Engineer: What surface does this nanobody cover on RecX, a regulatory protein from Solirubrobacterales? The target sequence: MRRTLGDKRVEPEIVEQVVEELLDGGYLDDARYALRFAEDRRRLDSWGSDRIERRLRALGVEGDRIAAAVAEQNSDDERAAALELLERRFPRLPETPQERDRALGMLVRKGYGLELAYDVLRRRAGVSELD

The starting nanobody: QVQLVESGGGLVQAEGSLRLSCLVSGDNVDLLLMGWYRQAPGKQREFVARIGFFGSTDYADSVRGRFTISKDNSKKTLYLQMGSLQPEDTAVYYCRLDYKDTYWGQGTQVTVSS

The predicted pose of the binder on its target:
Amino acid sequence: MRRTLGDKRVEPEIVEQVVEELLDGGYLDDARYALRFAEDRRRLDSWGSDRIERRLRALGVEGDRIAAAVAEQNSDDERAAALELLERRFPRLPETPQERDRALGMLVRKGYGLELAYDVLRRRAGVSELD
Amino acid sequence: QVQLVESGGGLVQAEGSLRLSCLVSGDNVDLLLMGWYRQAPGKQREFVARIGFFGSTDYADSVRGRFTISKDNSKKTLYLQMGSLQPEDTAVYYCRLDYKDTYWGQGTQVTVSS
């Protein structure tokens, strides 16, 4: 007796393959997007981690993807980026309260945390406290 | 969860004085950039004064010389000392904090009678 209709293996395998492709494509694309976004904003726009996180959250990226994208830059590299930005935008050392507030505000608006921005201002001035 | 609560508004005669206060509450909040804005009936909300983290100040031209902004970081309180008040200063006054996000108080009414 011949098998005429008994082999259904191809249909179940096709269904499983389609489901796997949908799952892989969707989740991997989000993670890649977040990583590339963060890298581009750091390199092209000098964004700090706080601003990158806020923007990715506004775009609907999930929190664990955001955390991974932000974590790609360690704290020493972020501090160096903030200092480089400060030196570029304020070539002369900020000395008055008005100048210091302009510099601090610029760093915070770019997404560098307040403690980091404070530390960068102190290190550039060579003063242990800026108050 | 950051909250700003204004107080010190009220009715005052022209040439009088008022002192507004804004208490900032919430965990892990710094008084990075704070300010006062006001809105008269039928008008857009307008800038009045701001104070930066290091104490720099800025004022709208209409209030410069009459109003003084200050803050007390230990009390997490922003102040606006308003002197030589005029009927044109009648408005709802709002406290604003700019720190990662922008936060607004609910406002306090100032009414200056002639």

Analyst: A largely helical patch, with Leu104, Val108, Leu114 and Tyr118 forming a hydrophobic surface beside Asp101. Numbering is sequential along each chain, without an antibody scheme. Every structure and binding change here is a computed prediction, not an observation.

Engineer: The first round changes the binder's methionine 34 to leucine and lysine 100 to tyrosine. Met34 has no steady target contact, while Lys100, in CDR3, grazes the target's Asp50 and Arg54.

Analyst: The design is more likely to bind, by the model, so both substitutions stay. Tyr100 hydrogen-bonds to Asp50 and rests against it, Arg54 and Val108. Leu34 makes no steady contact, and the binder's Gly55 loses a backbone hydrogen bond to target Asp101. Removing a positive charge near Arg54 may help, but neither substitution is isolated.

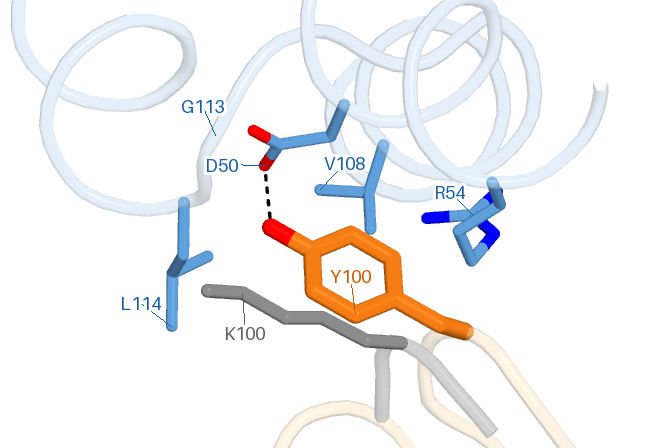
Lysine 100 (gray) to tyrosine (orange), with target residues including Asp50, Arg54 and Val108 in blue. Throughout, dashed lines are the polar contacts of just the one model drawn; the text goes by what most predictions agree on, which may be fewer bonds.

Engineer: What about phenylalanine 53 to histidine with serine 56 to asparagine, in CDR2? Phe53 lies against the target's Leu104, Leu114 and Tyr118, and Ser56 against Pro97 and Gln98. Both hydrogen-bond to target Asp101.

Analyst: The model makes this far less likely to bind than the best design so far, and finds no reliable pose. Histidine may be too polar for the leucines, or asparagine too large for serine's place.

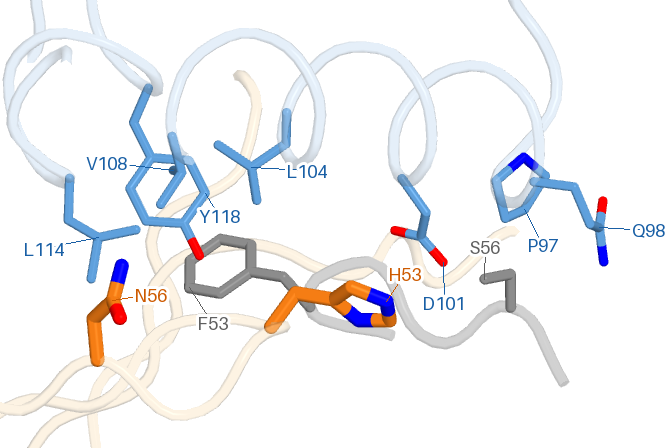
Phenylalanine 53 to histidine and serine 56 to asparagine, near target Pro97, Asp101, Leu104 and Tyr118.

Engineer: And tyrosine 100 to histidine, where the ring meets the target's Asp50, Arg54 and Val108?

Analyst: The predicted chance of binding is about the same, and tyrosine stays. Histidine keeps the Asp50 hydrogen bond and Arg54 contact but loses Val108, suggesting that contact matters little.

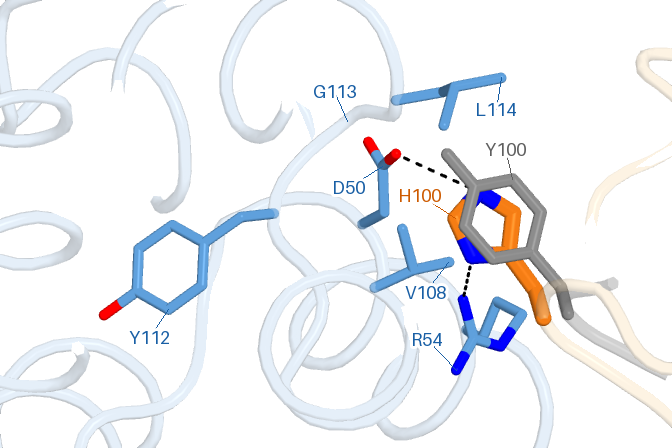
Tyrosine 100 to histidine, with target Asp50, Arg54 and Val108.

Engineer: Take leucine 32 to glutamine and serine 56 to leucine. Leu32, in CDR1, touches the target's Leu104 and Val108, and Ser56 hydrogen-bonds to its Asp101.

Analyst: Binding becomes much less likely, by the model. No dependable pose emerges. A polar amide facing hydrophobic residues and the loss of serine's hydroxyl are both plausible causes.

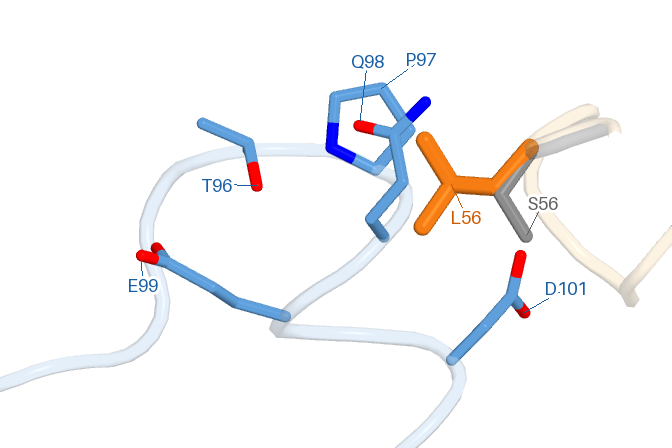
Serine 56 to leucine, overlaid on the earlier pose beside target Pro97, Gln98 and Asp101.

Engineer: How about glycine 55 to asparagine? That CDR2 glycine only brushes target Asp101.

Analyst: This one is predicted more likely to bind and becomes the best design so far. Asn55 also just brushes Asp101, so contacts don't explain the gain. Asparagine tolerates backbone angles common for glycine and might steady the turn.

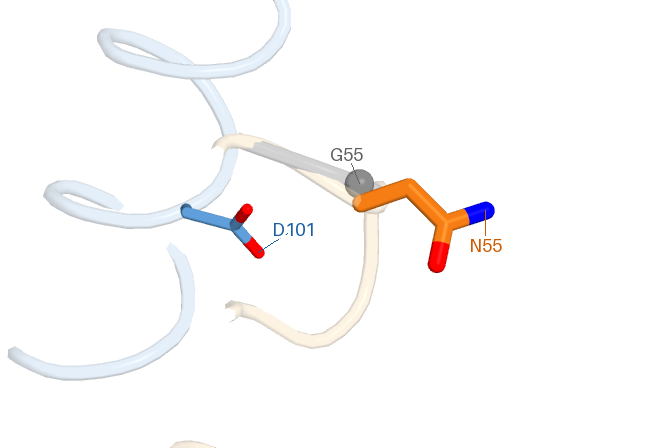
Glycine 55 to asparagine, beside target Asp101.

Engineer: Next is phenylalanine 54 to asparagine. Phe54 sits among the target's Pro97, Arg100, Asp101, Leu104, Tyr118 and Leu121, with a backbone hydrogen bond to Asp101.

Analyst: The modelled likelihood of binding falls steeply. There is no trustworthy pose, probably because a small amide cannot fill the ring's largely hydrophobic pocket.

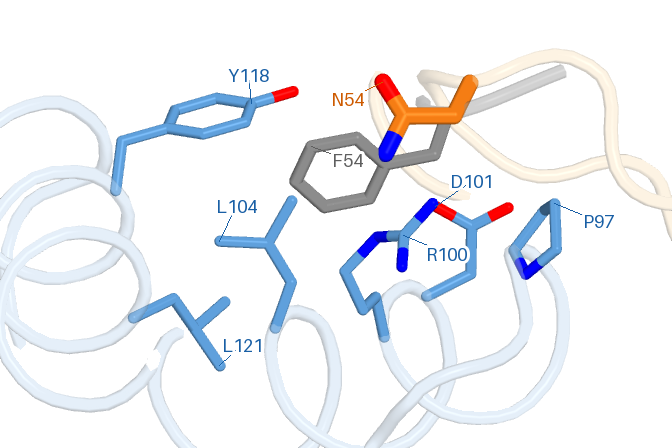
Phenylalanine 54 to asparagine, among target Pro97, Leu104, Tyr118 and Leu121.

Engineer: What does tyrosine 100 to glycine do, removing the side chain that reaches the target's Asp50, Arg54 and Val108?

Analyst: By the model, it is about as likely to bind, and tyrosine remains. Glycine merely skims Arg54 and Val108, and the binder's Tyr99 loses its Val108 contact. The ring appears dispensable, so the first round's gain may owe more to losing lysine or to Leu34.

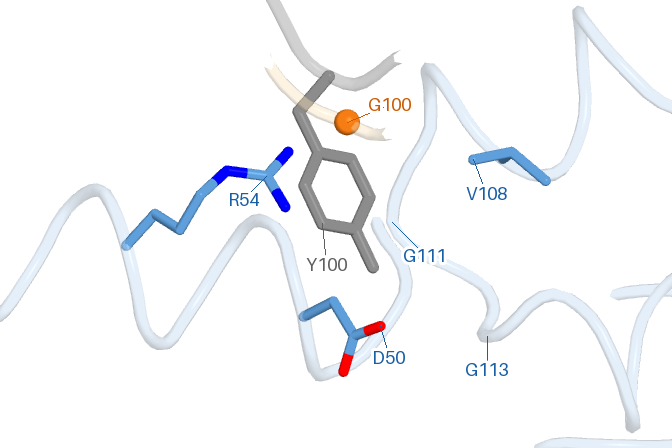
Tyrosine 100 to glycine, with target Asp50, Arg54 and Val108.

Engineer: And glycine 52 to serine? This CDR2 residue has only slight contact with target Asp101.

Analyst: That is far less likely to bind, the model says. With no convincing pose, I can only infer that the loop needs glycine's small size or backbone freedom.

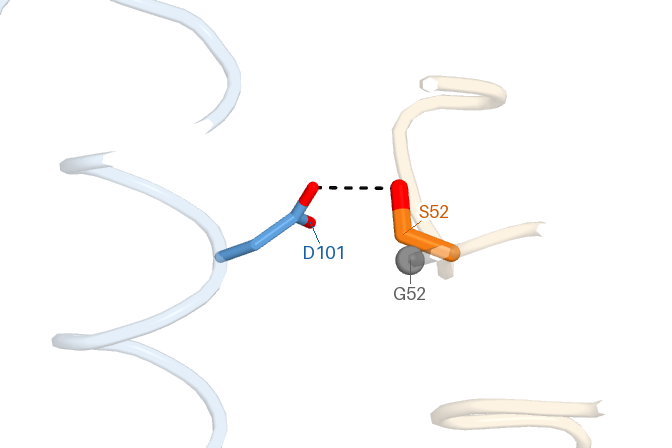
Glycine 52 to serine, near target Asp101.

Engineer: Consider leucine 32 to isoleucine with glycine 52 to proline. Leu32 meets the target's Leu104 and Val108, and Gly52 lies near its Asp101.

Analyst: Predicted binding is again much less likely. No pose is reliable. Proline's rigidity is a reasonable suspect given the serine result, though isoleucine's branching could contribute.

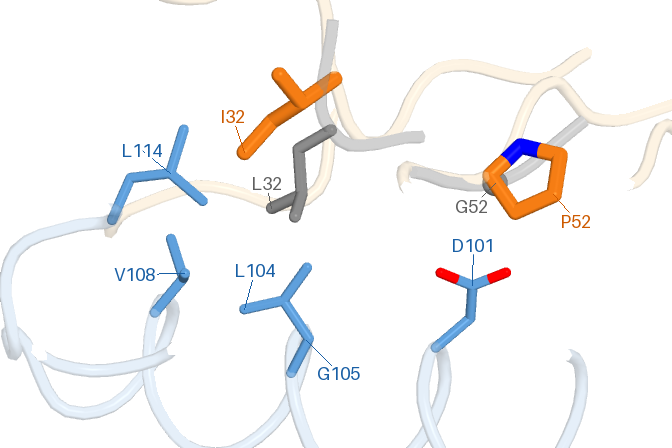
Leucine 32 to isoleucine and glycine 52 to proline, near target Asp101, Leu104 and Val108.

Engineer: Now phenylalanine 54 to leucine, in the pocket, with aspartate 101 to glutamate. The binder's own Asp101, in CDR3, forms a salt bridge with target Arg54.

Analyst: The pair leaves the design far less likely to bind, by the model. Leu54 keeps the backbone hydrogen bond but loses the target's Pro97 and Leu121, and Glu101 has no steady contact. An underfilled pocket or the lost bridge could be responsible.

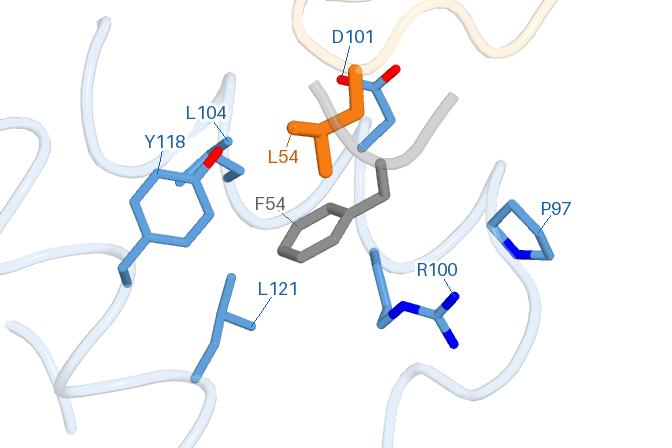
Phenylalanine 54 to leucine, among target Pro97, Leu104, Tyr118 and Leu121.

Engineer: What if aspartate 101 to glutamate comes with phenylalanine 53 to leucine? The old residues touch the target's Arg54 and its Leu104, Leu114 and Tyr118, respectively.

Analyst: The computed chance of binding drops sharply. Leu53 retains Leu104 and its backbone hydrogen bond but loses Leu114 and Tyr118. The salt bridge goes too, as does binder Tyr99's contact with Val108. Leucine may be too small to span the patch, though glutamate clouds that inference.

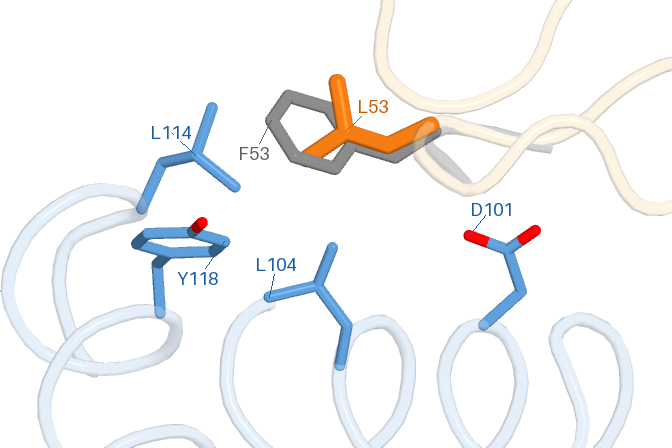
Phenylalanine 53 to leucine, with target Asp101, Leu104, Leu114 and Tyr118.

Engineer: How about phenylalanine 54 to methionine, in the pocket, plus tyrosine 100 to tryptophan, beside the target's Asp50, Arg54 and Val108?

Analyst: The model rates that much less likely to bind. Met54, like leucine, misses Pro97 and Leu121. Trp100 keeps only Arg54, while the binder's Leu32 gains target Gly105. Since position 100 tolerates glycine, I suspect methionine, though tryptophan's bulk could also hurt.

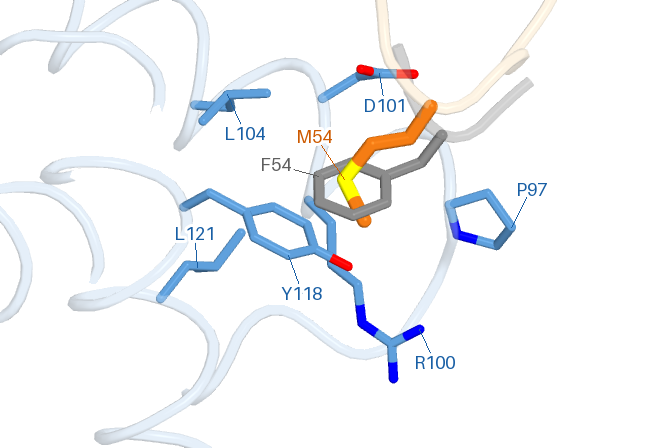
Phenylalanine 54 to methionine, among target Pro97, Leu104, Tyr118 and Leu121.

Engineer: And phenylalanine 53 to arginine with aspartate 101 to serine? Phe53 covers the target's leucines, and binder Asp101 pairs with target Arg54.

Analyst: Binding is far less likely in this prediction. No credible pose results. A charge against the leucines is probably costly, but the substitutions aren't separated.

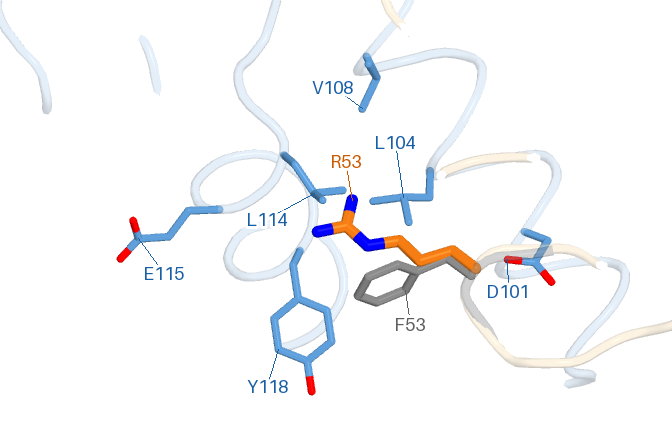
Phenylalanine 53 to arginine, overlaid on the earlier pose near target Leu104, Leu114 and Tyr118.

Engineer: Take valine 29 to isoleucine and phenylalanine 53 to tyrosine. Val29, in CDR1, has no steady contact, while Phe53 spans the target's Leu104, Leu114 and Tyr118.

Analyst: The modelled likelihood of binding is essentially unchanged, and neither is kept. Ile29 makes no steady contact, and Tyr53 preserves phenylalanine's contacts, suggesting that the six-membered ring is what fits.

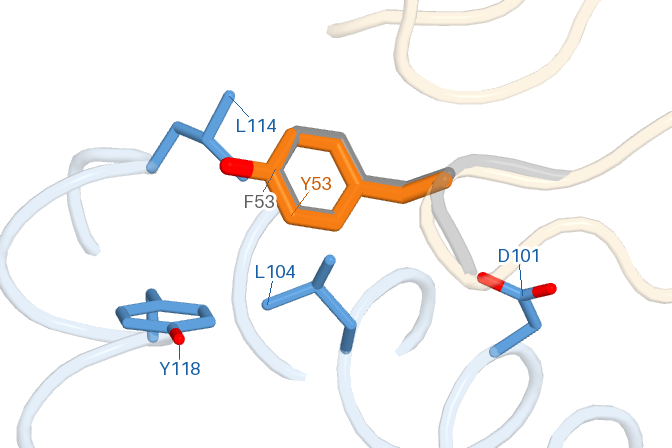
Valine 29 to isoleucine and phenylalanine 53 to tyrosine, shown at position 53 with target Leu104, Leu114 and Tyr118.

Engineer: What about the binder's aspartate 101 to arginine alone, reversing the charge that pairs with target Arg54?

Analyst: It is about equally likely to bind, by the model, and aspartate stays. Arg101 has no steady contact, and binder Tyr100 loses Asp50 and Val108. The bridge seems expendable, which points toward the phenylalanine substitutions in the earlier paired rounds.

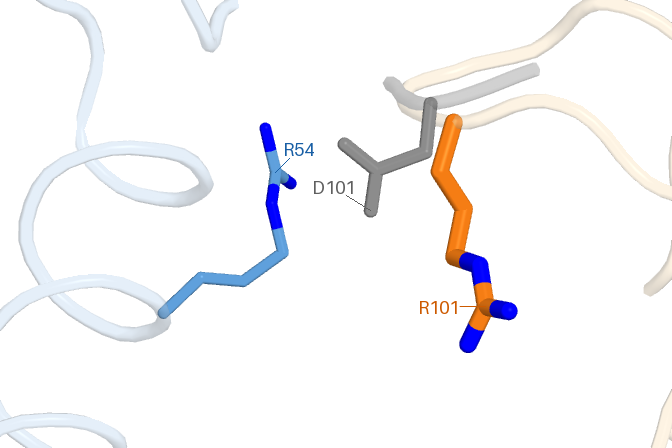
Aspartate 101 to arginine, near target Arg54.

Engineer: Then leucine 32 to tyrosine with phenylalanine 53 to tryptophan? Both old residues touch target Leu104, amid the hydrophobic patch.

Analyst: This design is predicted far less likely to bind. Yet Tyr32 adds Leu114 to its Leu104 and Val108 contacts, and Trp53 keeps all of phenylalanine's. Contacts don't explain the drop; the larger rings may crowd each other.

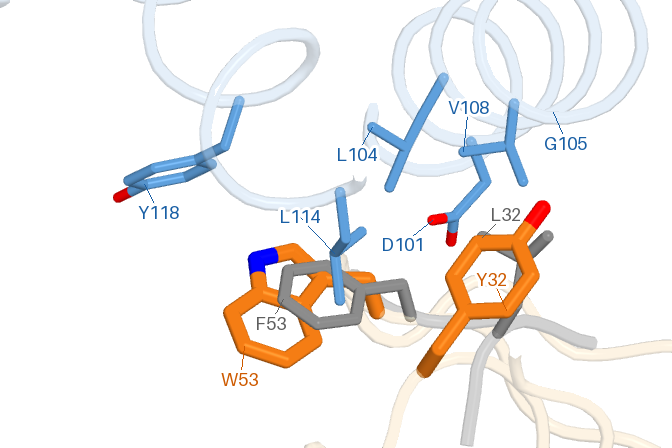
Leucine 32 to tyrosine and phenylalanine 53 to tryptophan, with target Leu104, Val108, Leu114 and Tyr118.

Engineer: And leucine 31 to tyrosine with leucine 33 to serine? Neither CDR1 leucine steadily touches the target.

Analyst: By the model, binding becomes more likely, and both are kept. Tyr31 grazes target Leu114, while Ser33 makes no steady contact. The binder's Tyr99 and Tyr100 gain hydrogen bonds to the backbones of target Leu114 and Val108, respectively. Leu32 gains Gly105, and Phe54 loses Pro97. The pair may act indirectly, by reseating the loops.

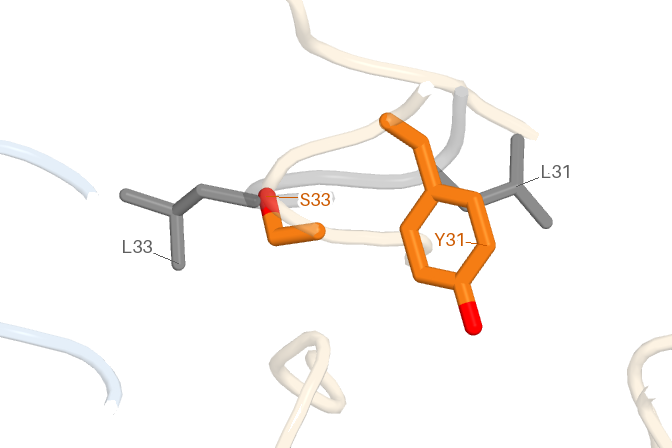
Leucine 31 to tyrosine and leucine 33 to serine, with no target residue close enough to draw.

Engineer: Which design is best overall?

Analyst: That one, carrying Tyr31, Ser33, Leu34, Asn55 and Tyr100. It has a confident predicted interface and is far more likely to bind than the start, by the model. Its sequence: QVQLVESGGGLVQAEGSLRLSCLVSGDNVDYLSLGWYRQAPGKQREFVARIGFFNSTDYADSVRGRFTISKDNSKKTLYLQMGSLQPEDTAVYYCRLDYYDTYWGQGTQVTVSS

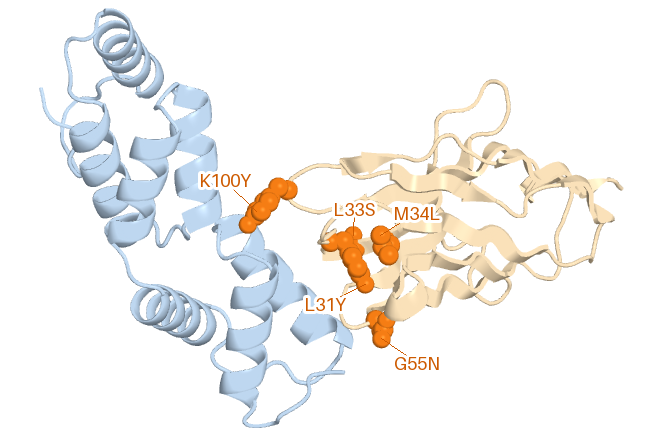
The final complex, with the target pale blue, the binder pale orange and the changed side chains as orange spheres.

Engineer: So what does this target want from a binder?

Analyst: The predictions favor a CDR2 that covers the hydrophobic patch while hydrogen-bonding to target Asp101: glycine at 52, phenylalanine or tyrosine at 53, phenylalanine at 54 and asparagine at 55. They also favor keeping Leu32 against target Leu104 and Val108, and Ser56 against its Asp101, though neither is changed alone. The binder's Asp30 and Tyr99 meet Leu114 but are untested. Binder positions 100 and 101 look permissive despite their polar contacts, while Tyr31 with Ser33 appears to help indirectly. The predictions argue against a side chain at 52, polar or aliphatic replacements for the phenylalanines, and extra bulk at 32 and 53 together.